The surface covered by the binder is made mostly of loops, together with a few strand residues and a helical stretch near the C-terminus. It belongs to a cupin type-2 domain-containing protein, and the binder is a helical minibinder of 68 residues.

Target sequence: MTSPARVRHYRWEDLPKERLNDLLDRRLITGERVMLAHVYLKKGCVVPRHAHENEQLTYILEGALRFWIGEDESQEVVVRSGEVLHIPSNVPHKAEALEDTLDVDVFSPPRQDWLSGTDSYLRG

Starting binder sequence: HVFTVEEAAAAVREYAELSGESVEEVVEERMKMAELYAAIGEDEDTIQIAETYQELYRLVLAEKKAAQ

Here is the predicted structure of the unmutated complex.
């Protein structure tokens, strides 16, 4: 790959939608240094507690997620439509969809486990 | 980090056991999705992941043929 980087324009509806489980779908756009994701959660979907080196910004476009933060899950925060949660590197977190939710996530660096399908905590 | 055939095989076997799908079915699905992400990203990492699943798929097919 010796070509200069090129500018790419995407429409979400033209991107592949991956079903991870009965309550969770997503679409990904990735570059070399950042990833942008649409995460589609049905009401009651639980994202199990996990941590990753990737710095995360979670921007809720529709719906609401409840987060539990930290190893002991002692801090709770509800993030609603129009709001953003910043999750620093390696901070454990768990989430639950309080209603059907469209969650936009930014990760840096990109989630390699999502790209390779080794993100077993979300599958099945 | 370079995504290896060994890592891909482990992920495929784990999911095949959980889902009840065959190893061949799982690796084919993972390969197709990785190829779609490579078409989106067009970067070294996504291309490398797709190539890894393509190689694993070839190995799985070769093992199936050899077992006949």
């Amino acid at each position: 790959m010796t070509s200069p980087a090129r500018v790419r324009h995407y429409r979400w509806e033209d991107l592949p939608k991956e079903r991870l489980n009965d309550l969770l779908d997503r679409r990904l756009i990735t570059g070399e240094r950042v990833m942008l994701a649409h995460v589609y959660l049905k009401k009651g979907c639980v994202v199990p507690r996990h941590a990753h080196e990737n710095e995360q910004l979670t921007y809720i476009l529709e719906g609401a997620l409840r987060f539990w933060i930290g190893e002991d899950e002692s801090q709770e925060v509800v993030v609603r439509s129009g709001e953003v949660l910043h999750i620093p590197s390696n901070v454990p977190h768990k989430a639950e969809a309080l209603e059907d939710t469209l969650d936009v996530d930014v990760f840096s660096p990109p989630r390699q486990d999502w790209l390779s399908g080794t993100d077993s905590y979300l599958r099945g | 980090h370079v995504f290896t055939v060994e890592e891909a095989a482990a992920a495929v076997r784990e999911y095949a056991e959980l889902s009840g799908e065959s190893v061949e079915e799982v690796v084919e699905e993972r390969m197709k999705m990785a190829e779609l992400y490579a078409a989106i990203g067009e970067d070294e990492d996504t291309i490398q992941i797709a190539e890894t699943y393509q190689e694993l798929y070839r190995l799985v097919l070769a093992e199936k043929k050899a077992a006949q």

All structures and binding effects described here are computed, not measured.

## Mutant 1: Y53Q

Q: What does Y53Q do in the binder's third helix?

A: It is predicted to be very damaging. Y53 hydrogen-bonds to the backbone of target S116, and the mutant cannot be placed reliably on the target. Glutamine can also donate hydrogen bonds, but may lack the reach and rigidity of tyrosine.

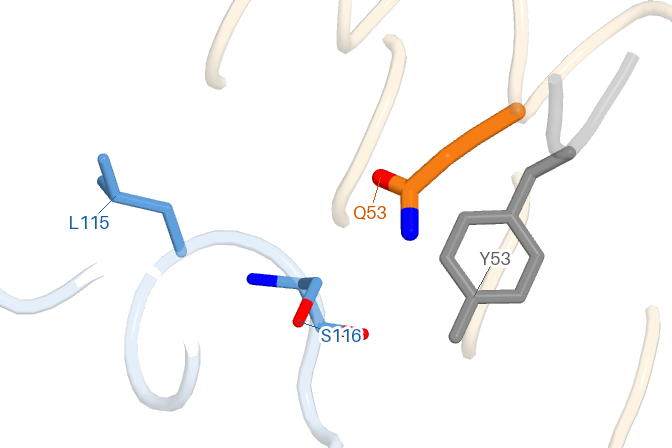
Y53Q overlaid on the earlier pose, with the old side chain gray, the new one orange, and target L115 and S116 blue. Each close-up shows one of several predicted models, with close polar atoms joined by dashes; a bond that most other predictions lack is treated as absent in the text.

## Mutant 2: Y37R and Y53I

Q: How does the starting design respond to Y37R in helix 2 together with Y53I?

A: The pair is expected to hurt. Y37 hydrogen-bonds to target E18 and rests against L28 and L115, a nonpolar patch that may suit arginine poorly. Isoleucine has no hydroxyl to offer target S116. No dependable binding mode emerges, and neither mutation can be blamed alone.

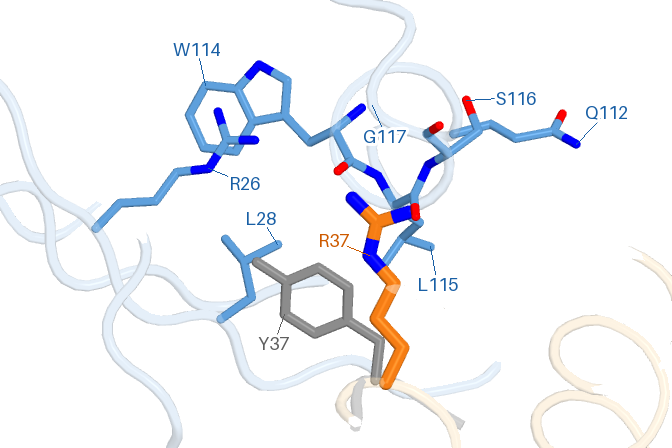
Y37R overlaid on the earlier pose, near target R26, L28, W114 and L115.

## Mutant 3: R30S

Q: What happens when R30S shortens a side chain in helix 2?

A: This is expected to hurt badly. Binder R30 hydrogen-bonds to the backbone of target G117, despite lying near the positively charged target R123. Serine removes that like charge but is probably too short to reach this loop. The mutant's placement is uncertain.

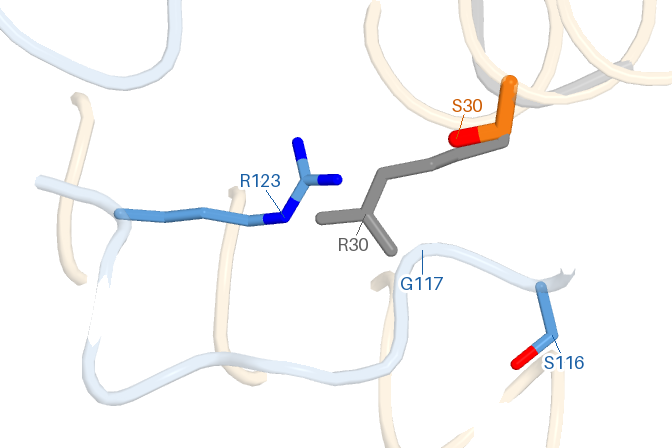
R30S beside target S116, G117 and R123.

## Mutant 4: T46Y

Q: How does an aromatic ring fare in helix 3, as T46Y?

A: The mutation is predicted to be damaging. T46 sits against target L115, whereas the tyrosine mutant has no convincing bound arrangement. The ring may be too bulky for the space.

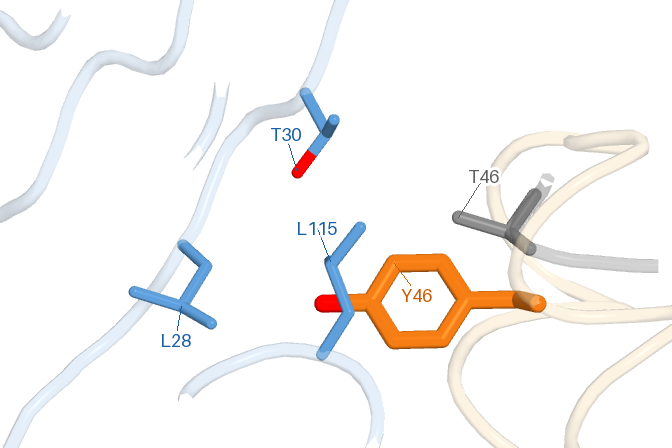
T46Y with target L28, T30 and L115.

## Mutant 5: D43E

Q: What does D43E do in the loop between binder helices 2 and 3?

A: It is predicted to be highly advantageous, and the mutant becomes the best design so far. D43 only grazes target T30, while E43 lies against both T30 and G31. The extra methylene seems to bring the side chain within reach without altering its charge.

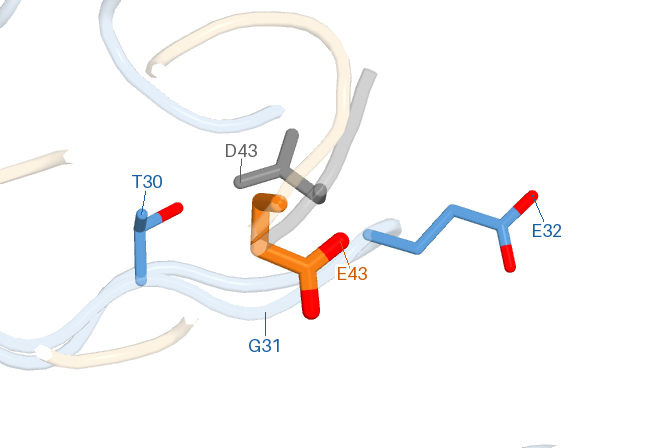
D43E next to target T30, G31 and E32.

## Mutant 6: I40V and Y53D

Q: With E43 in place, what follows from I40V in helix 2 plus Y53D?

A: Together they are expected to hurt severely. I40 nestles among target Y10, L15 and P16, and valine offers one carbon less. Aspartate is probably too short to replace the bond from Y53 to target S116. The complex cannot be modelled with confidence, and the two effects cannot be separated.

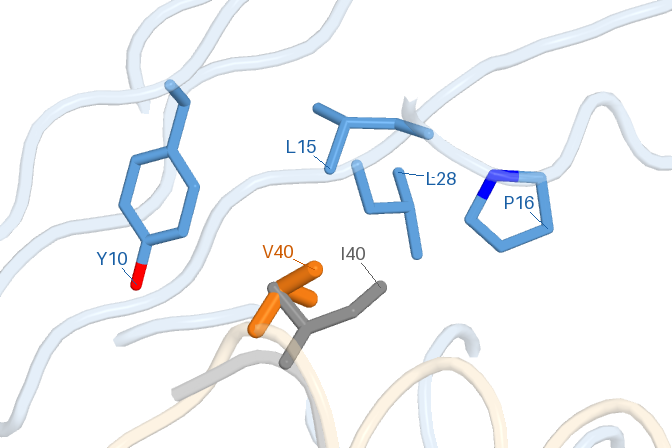
I40V overlaid on the earlier pose, among target Y10, L15, P16 and L28.

## Mutant 7: L36F

Q: What is the effect of enlarging a nonpolar residue in helix 2 with L36F?

A: The larger residue is predicted to be damaging. L36 touches target P16, and F36 reaches L15 as well. However, binder I40 loses target L15, and binder Y37 loses both its bond to E18 and its contact with L115. The ring appears to gain its place at its neighbours' expense.

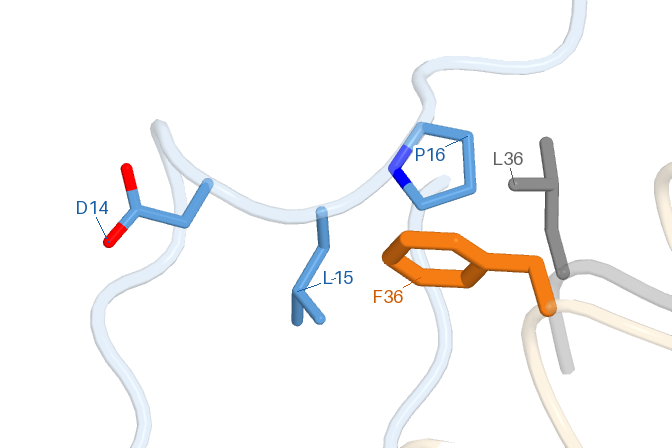
L36F against target D14, L15 and P16.

## Mutant 8: E42Q

Q: What if E42Q neutralizes a charge in the binder's loop?

A: E42Q is expected to hurt. E42 forms salt bridges with target R6 and R8, which Q42 hardly contacts, and binder E43 also slips off target T30. Since glutamine is similar in size to glutamate, the missing charge is the likely cause.

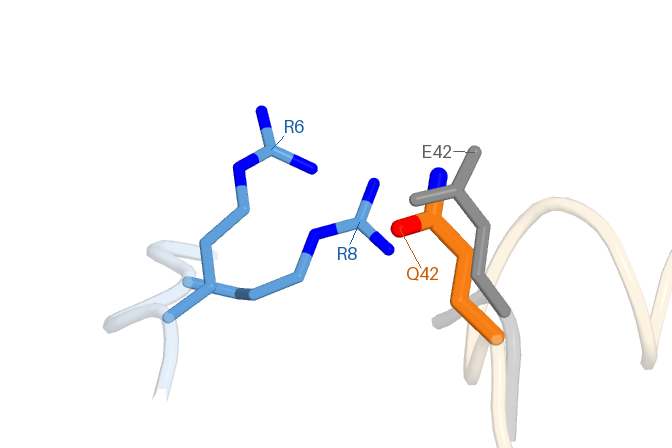
E42Q facing target R6 and R8.

## Mutant 9: E43L

Q: How does the nonpolar replacement E43L compare with the best design so far?

A: It is predicted to be tolerated, with no clear gain, so E43 stays. Leucine meets target T30 and G31 just as glutamate does, suggesting that packing matters more than charge here. Elsewhere, binder A11 gains contact with target T118, while binder D45 lets go of target Q112.

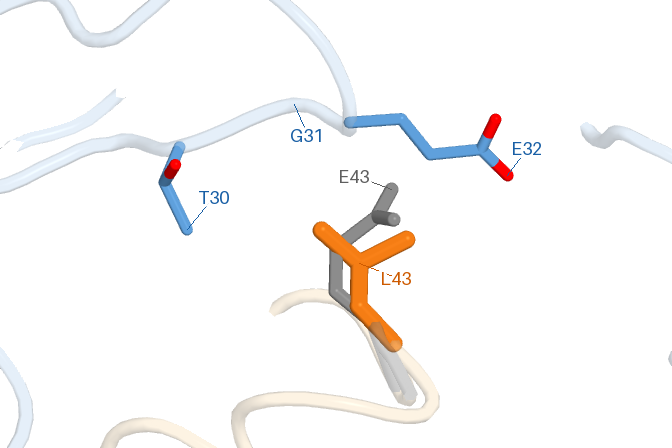
E43L alongside target T30, G31 and E32.

## Mutant 10: L18K

Q: What does L18K do in binder helix 1?

A: Lysine is expected to help, and it joins E43 in the best design so far. L18 only brushes target R123 and G124, whereas K18 hydrogen-bonds to the backbone of R123. A long side chain ending in a donor plausibly suits the exposed carbonyls of the target's tail. Binder M33 loses its contact with target P16.

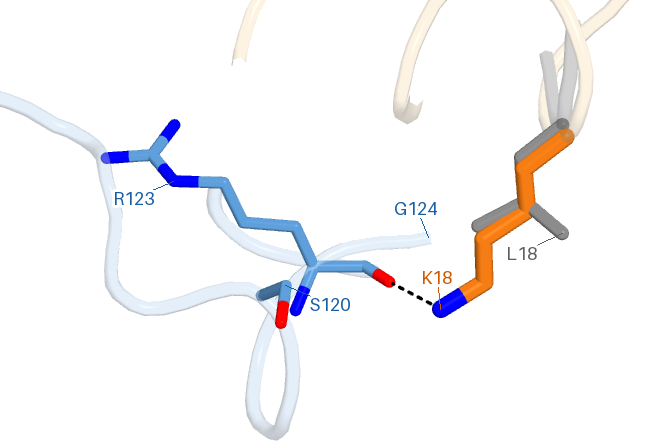
L18K near target S120, R123 and G124.

## Mutant 11: Y15Q and G41S

Q: What comes of combining Y15Q in helix 1 with G41S at the end of helix 2?

A: The combination is predicted to be advantageous, and both mutations are carried forward. Binder Y15 leans on target R123, while Q15 hydrogen-bonds to the backbone of G124. G41 has a backbone hydrogen bond to target R8, while S41 merely skims R8, Y10 and T30.

Binder K18, R30 and M33 gain contacts with target G124, G117 and P16, respectively, and binder E43 loses target T30. A closer fit to the tail may explain the gain, but neither mutation is tested alone.

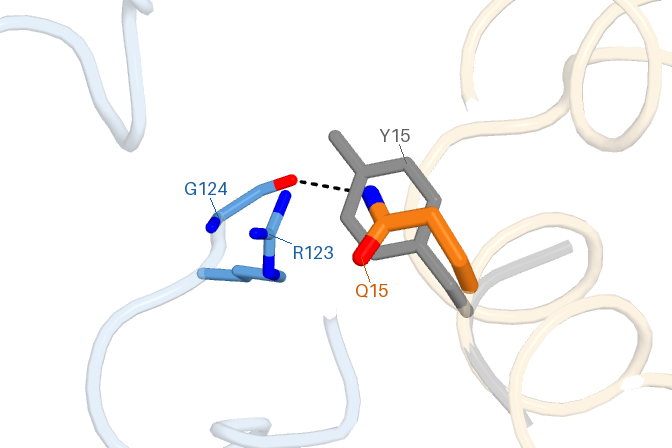
Y15Q beside target R123 and G124.

## Mutant 12: T46D

Q: How does this design take an acidic residue in helix 3, T46D?

A: Aspartate is predicted to be severely damaging. T46 rests on target L115, but D46 makes little contact with it. Binder Y37 loses L115 too, and hydrogen bonds from binder I40 to target Y10 and from binder E43 to target E32 disappear. A charge is probably costly beside this nonpolar patch.

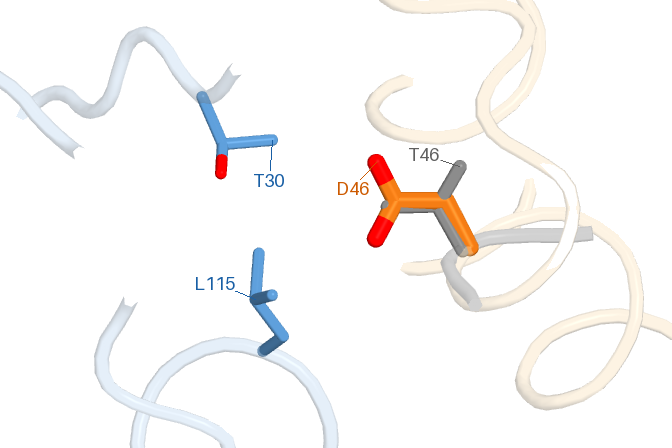
T46D with target T30 and L115.

## Mutant 13: R30G and E44S

Q: What happens when R30G in helix 2 accompanies E44S in helix 3?

A: The double mutation is expected to hurt. Glycine gives up the contacts of R30 with target G117 and R123. E44 has only a faint contact with target T2, and S44 has no lasting one. Binder Q15 and K18 lose target G124, although binder E14 gains a bond to target S120. Position 30 loses more than position 44, but its share of the effect is unknown.

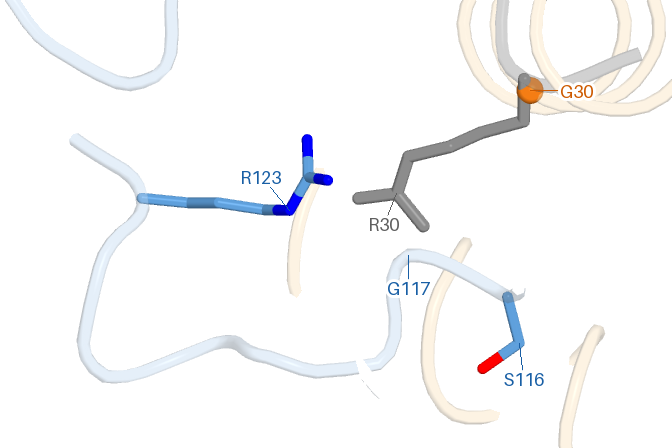
R30G by target S116, G117 and R123.

## Mutant 14: T46W and I49Q

Q: How do T46W and I49Q, a turn apart in helix 3, perform together?

A: They are expected to hurt greatly. W46 keeps contact with target L115 and adds L28. I49 touches target L115 and S116, but Q49 retains only S116. Despite some new contacts elsewhere, the bonds from binder Y37 to target E18 and from binder Q15 to target G124 break. Crowding by tryptophan, loss of nonpolar cover over L115, or both could be responsible.

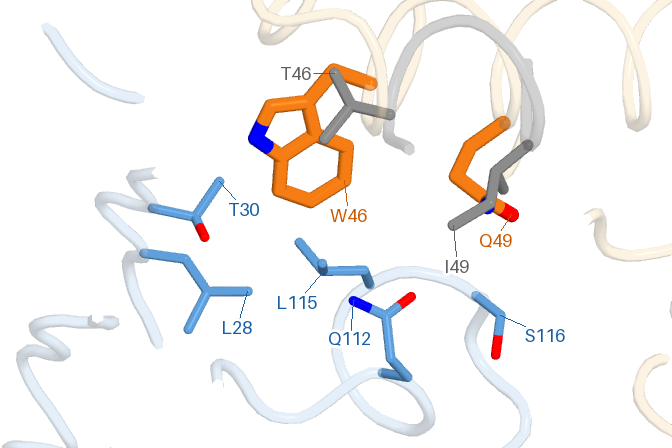
T46W and I49Q around target L28, L115 and S116.

## Mutant 15: R30Y

Q: What does R30Y do in helix 2?

A: Tyrosine is predicted to be tolerated, and R30 is retained. Y30 still lies against target G117 and R123, with neither the hydrogen bond to G117 nor the like charge near R123. Those changes may offset each other. Binder E14 gains a bond to target S120, while binder K18 loses target G124.

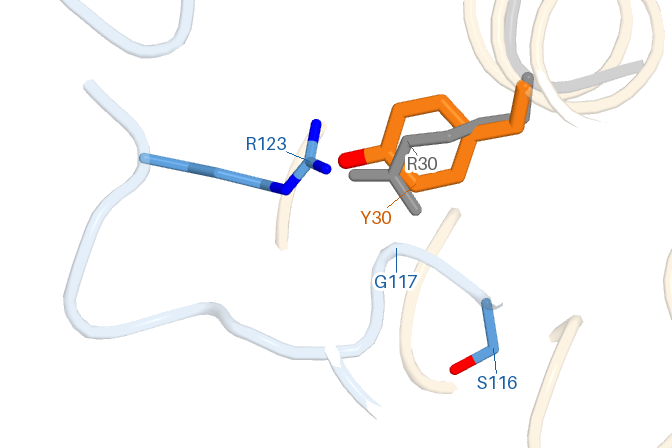
R30Y against target S116, G117 and R123.

## Mutant 16: D45E

Q: What results from lengthening an acidic side chain in helix 3 with D45E?

A: The change is expected to be neutral and is not kept. Both residues touch and hydrogen-bond to target Q112, so either length seems to serve. A new contact between binder A11 and target T118 brings no evident benefit.

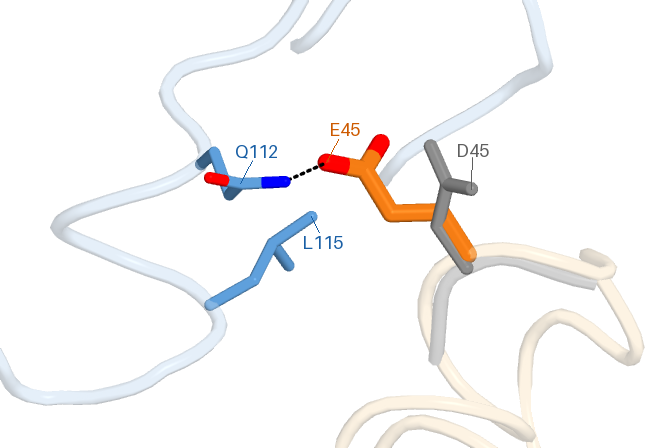
D45E next to target Q112 and L115.

## Mutant 17: R30Q

Q: How does an uncharged amide compare with arginine in R30Q?

A: It is predicted to be tolerated, leaving the best design so far unchanged. Q30 loses the bond to target G117 and only lightly meets S116, G117 and R123, while binder K18 loses target G124. The contacts alone do not explain why this costs so little, though relief of charge repulsion may compensate.

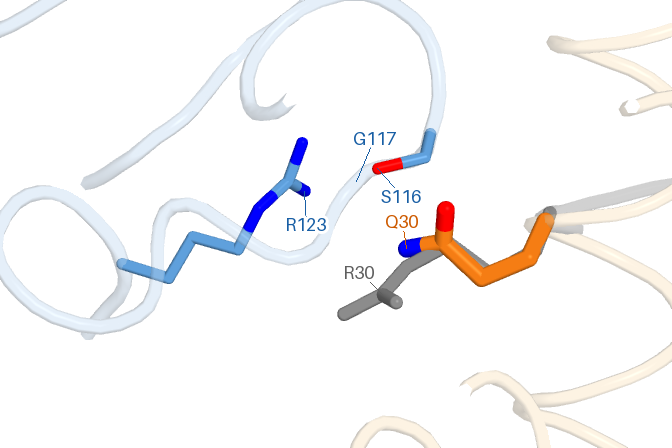
R30Q near target S116, G117 and R123.

## Mutant 18: D45R

Q: What if D45R reverses the charge at position 45?

A: The reversal is expected to neither help nor hurt, so D45 stays. R45 exchanges the hydrogen bond to target Q112 for packing along P110, Q112 and L115. This position appears to have little preference for either charge.

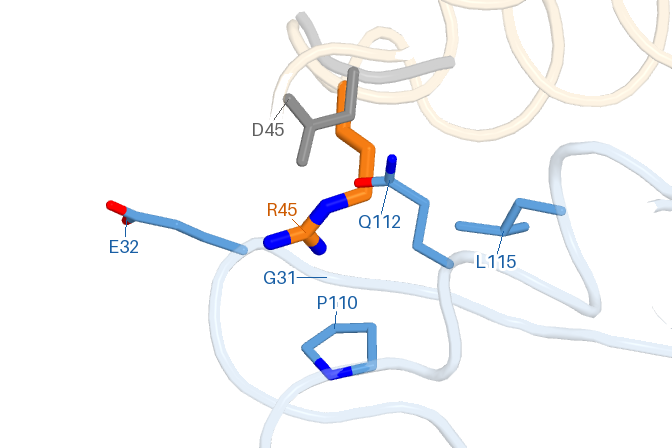
D45R with target E32, P110, Q112 and L115.

## Mutant 19: Y37N and E42W

Q: What is the result of pairing Y37N in helix 2 with E42W in the following loop?

A: This pair is predicted to be damaging. N37 gives up the contacts of Y37 with target E18 and L28 and scarcely reaches L115. W42 lies against target R6 and R8 but cannot form the salt bridges of E42. Either loss could outweigh the new contact between binder S41 and target T30.

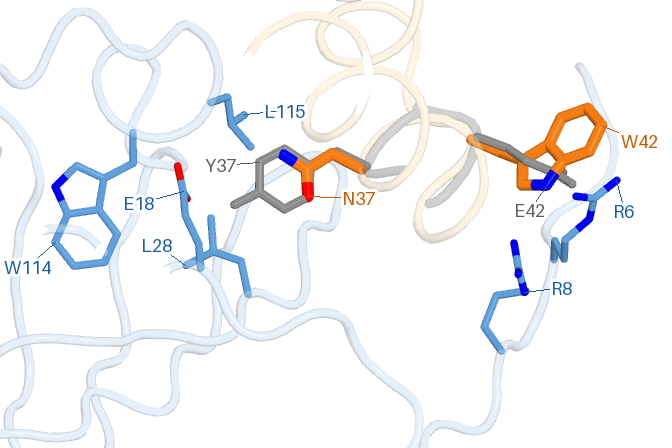
Y37N and E42W with target R6, R8, E18, L28 and L115.

## The best design and what the target wants

Mutant 11 is the best overall. It carries Y15Q, L18K, G41S and D43E, has a confidently modelled interface, and is predicted to bind far better than the starting design.

Final binder sequence: HVFTVEEAAAAVREQAEKSGESVEEVVEERMKMAELYAAISEEEDTIQIAETYQELYRLVLAEKKAAQ

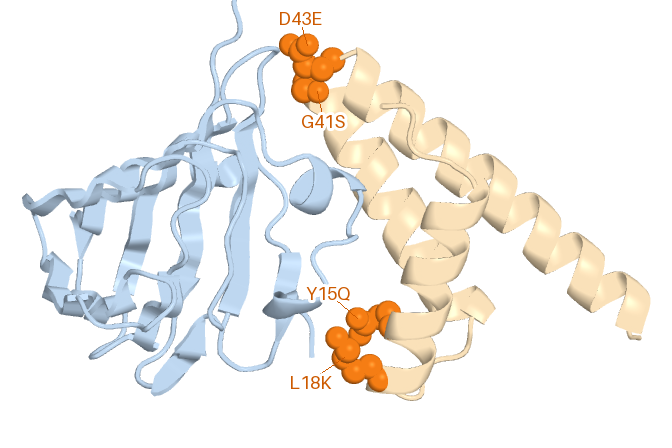
The final complex, with the target pale blue, the binder pale orange, and side chains that differ from the start as orange spheres.

The predictions favor a closely fitted, largely nonpolar centre. Binder M33, L36 and I40 gather around target P16, while Y37, T46 and I49 cover target L115, and F3 rests on target S116 and T118. Tyrosines at binder positions 37 and 53 add hydrogen bonds to target E18 and the S116 backbone, although only Y53 is tested alone.

Around this centre, the predictions favor a negative charge at binder position 42, facing target R6 and R8, and glutamate or leucine at 43 to reach target G31. The target's tail appears to suit long hydrogen-bond donors, namely binder K18 and possibly Q15, which arrives together with S41. There is more freedom at binder position 30, which accepts arginine, tyrosine or glutamine, and at 45, which accepts either charge.

In the binder, the predictions argue against an aromatic ring or aspartate at 46, phenylalanine at 36, a very small residue at 30, removing the charge at 42, and giving up the tyrosine at 53.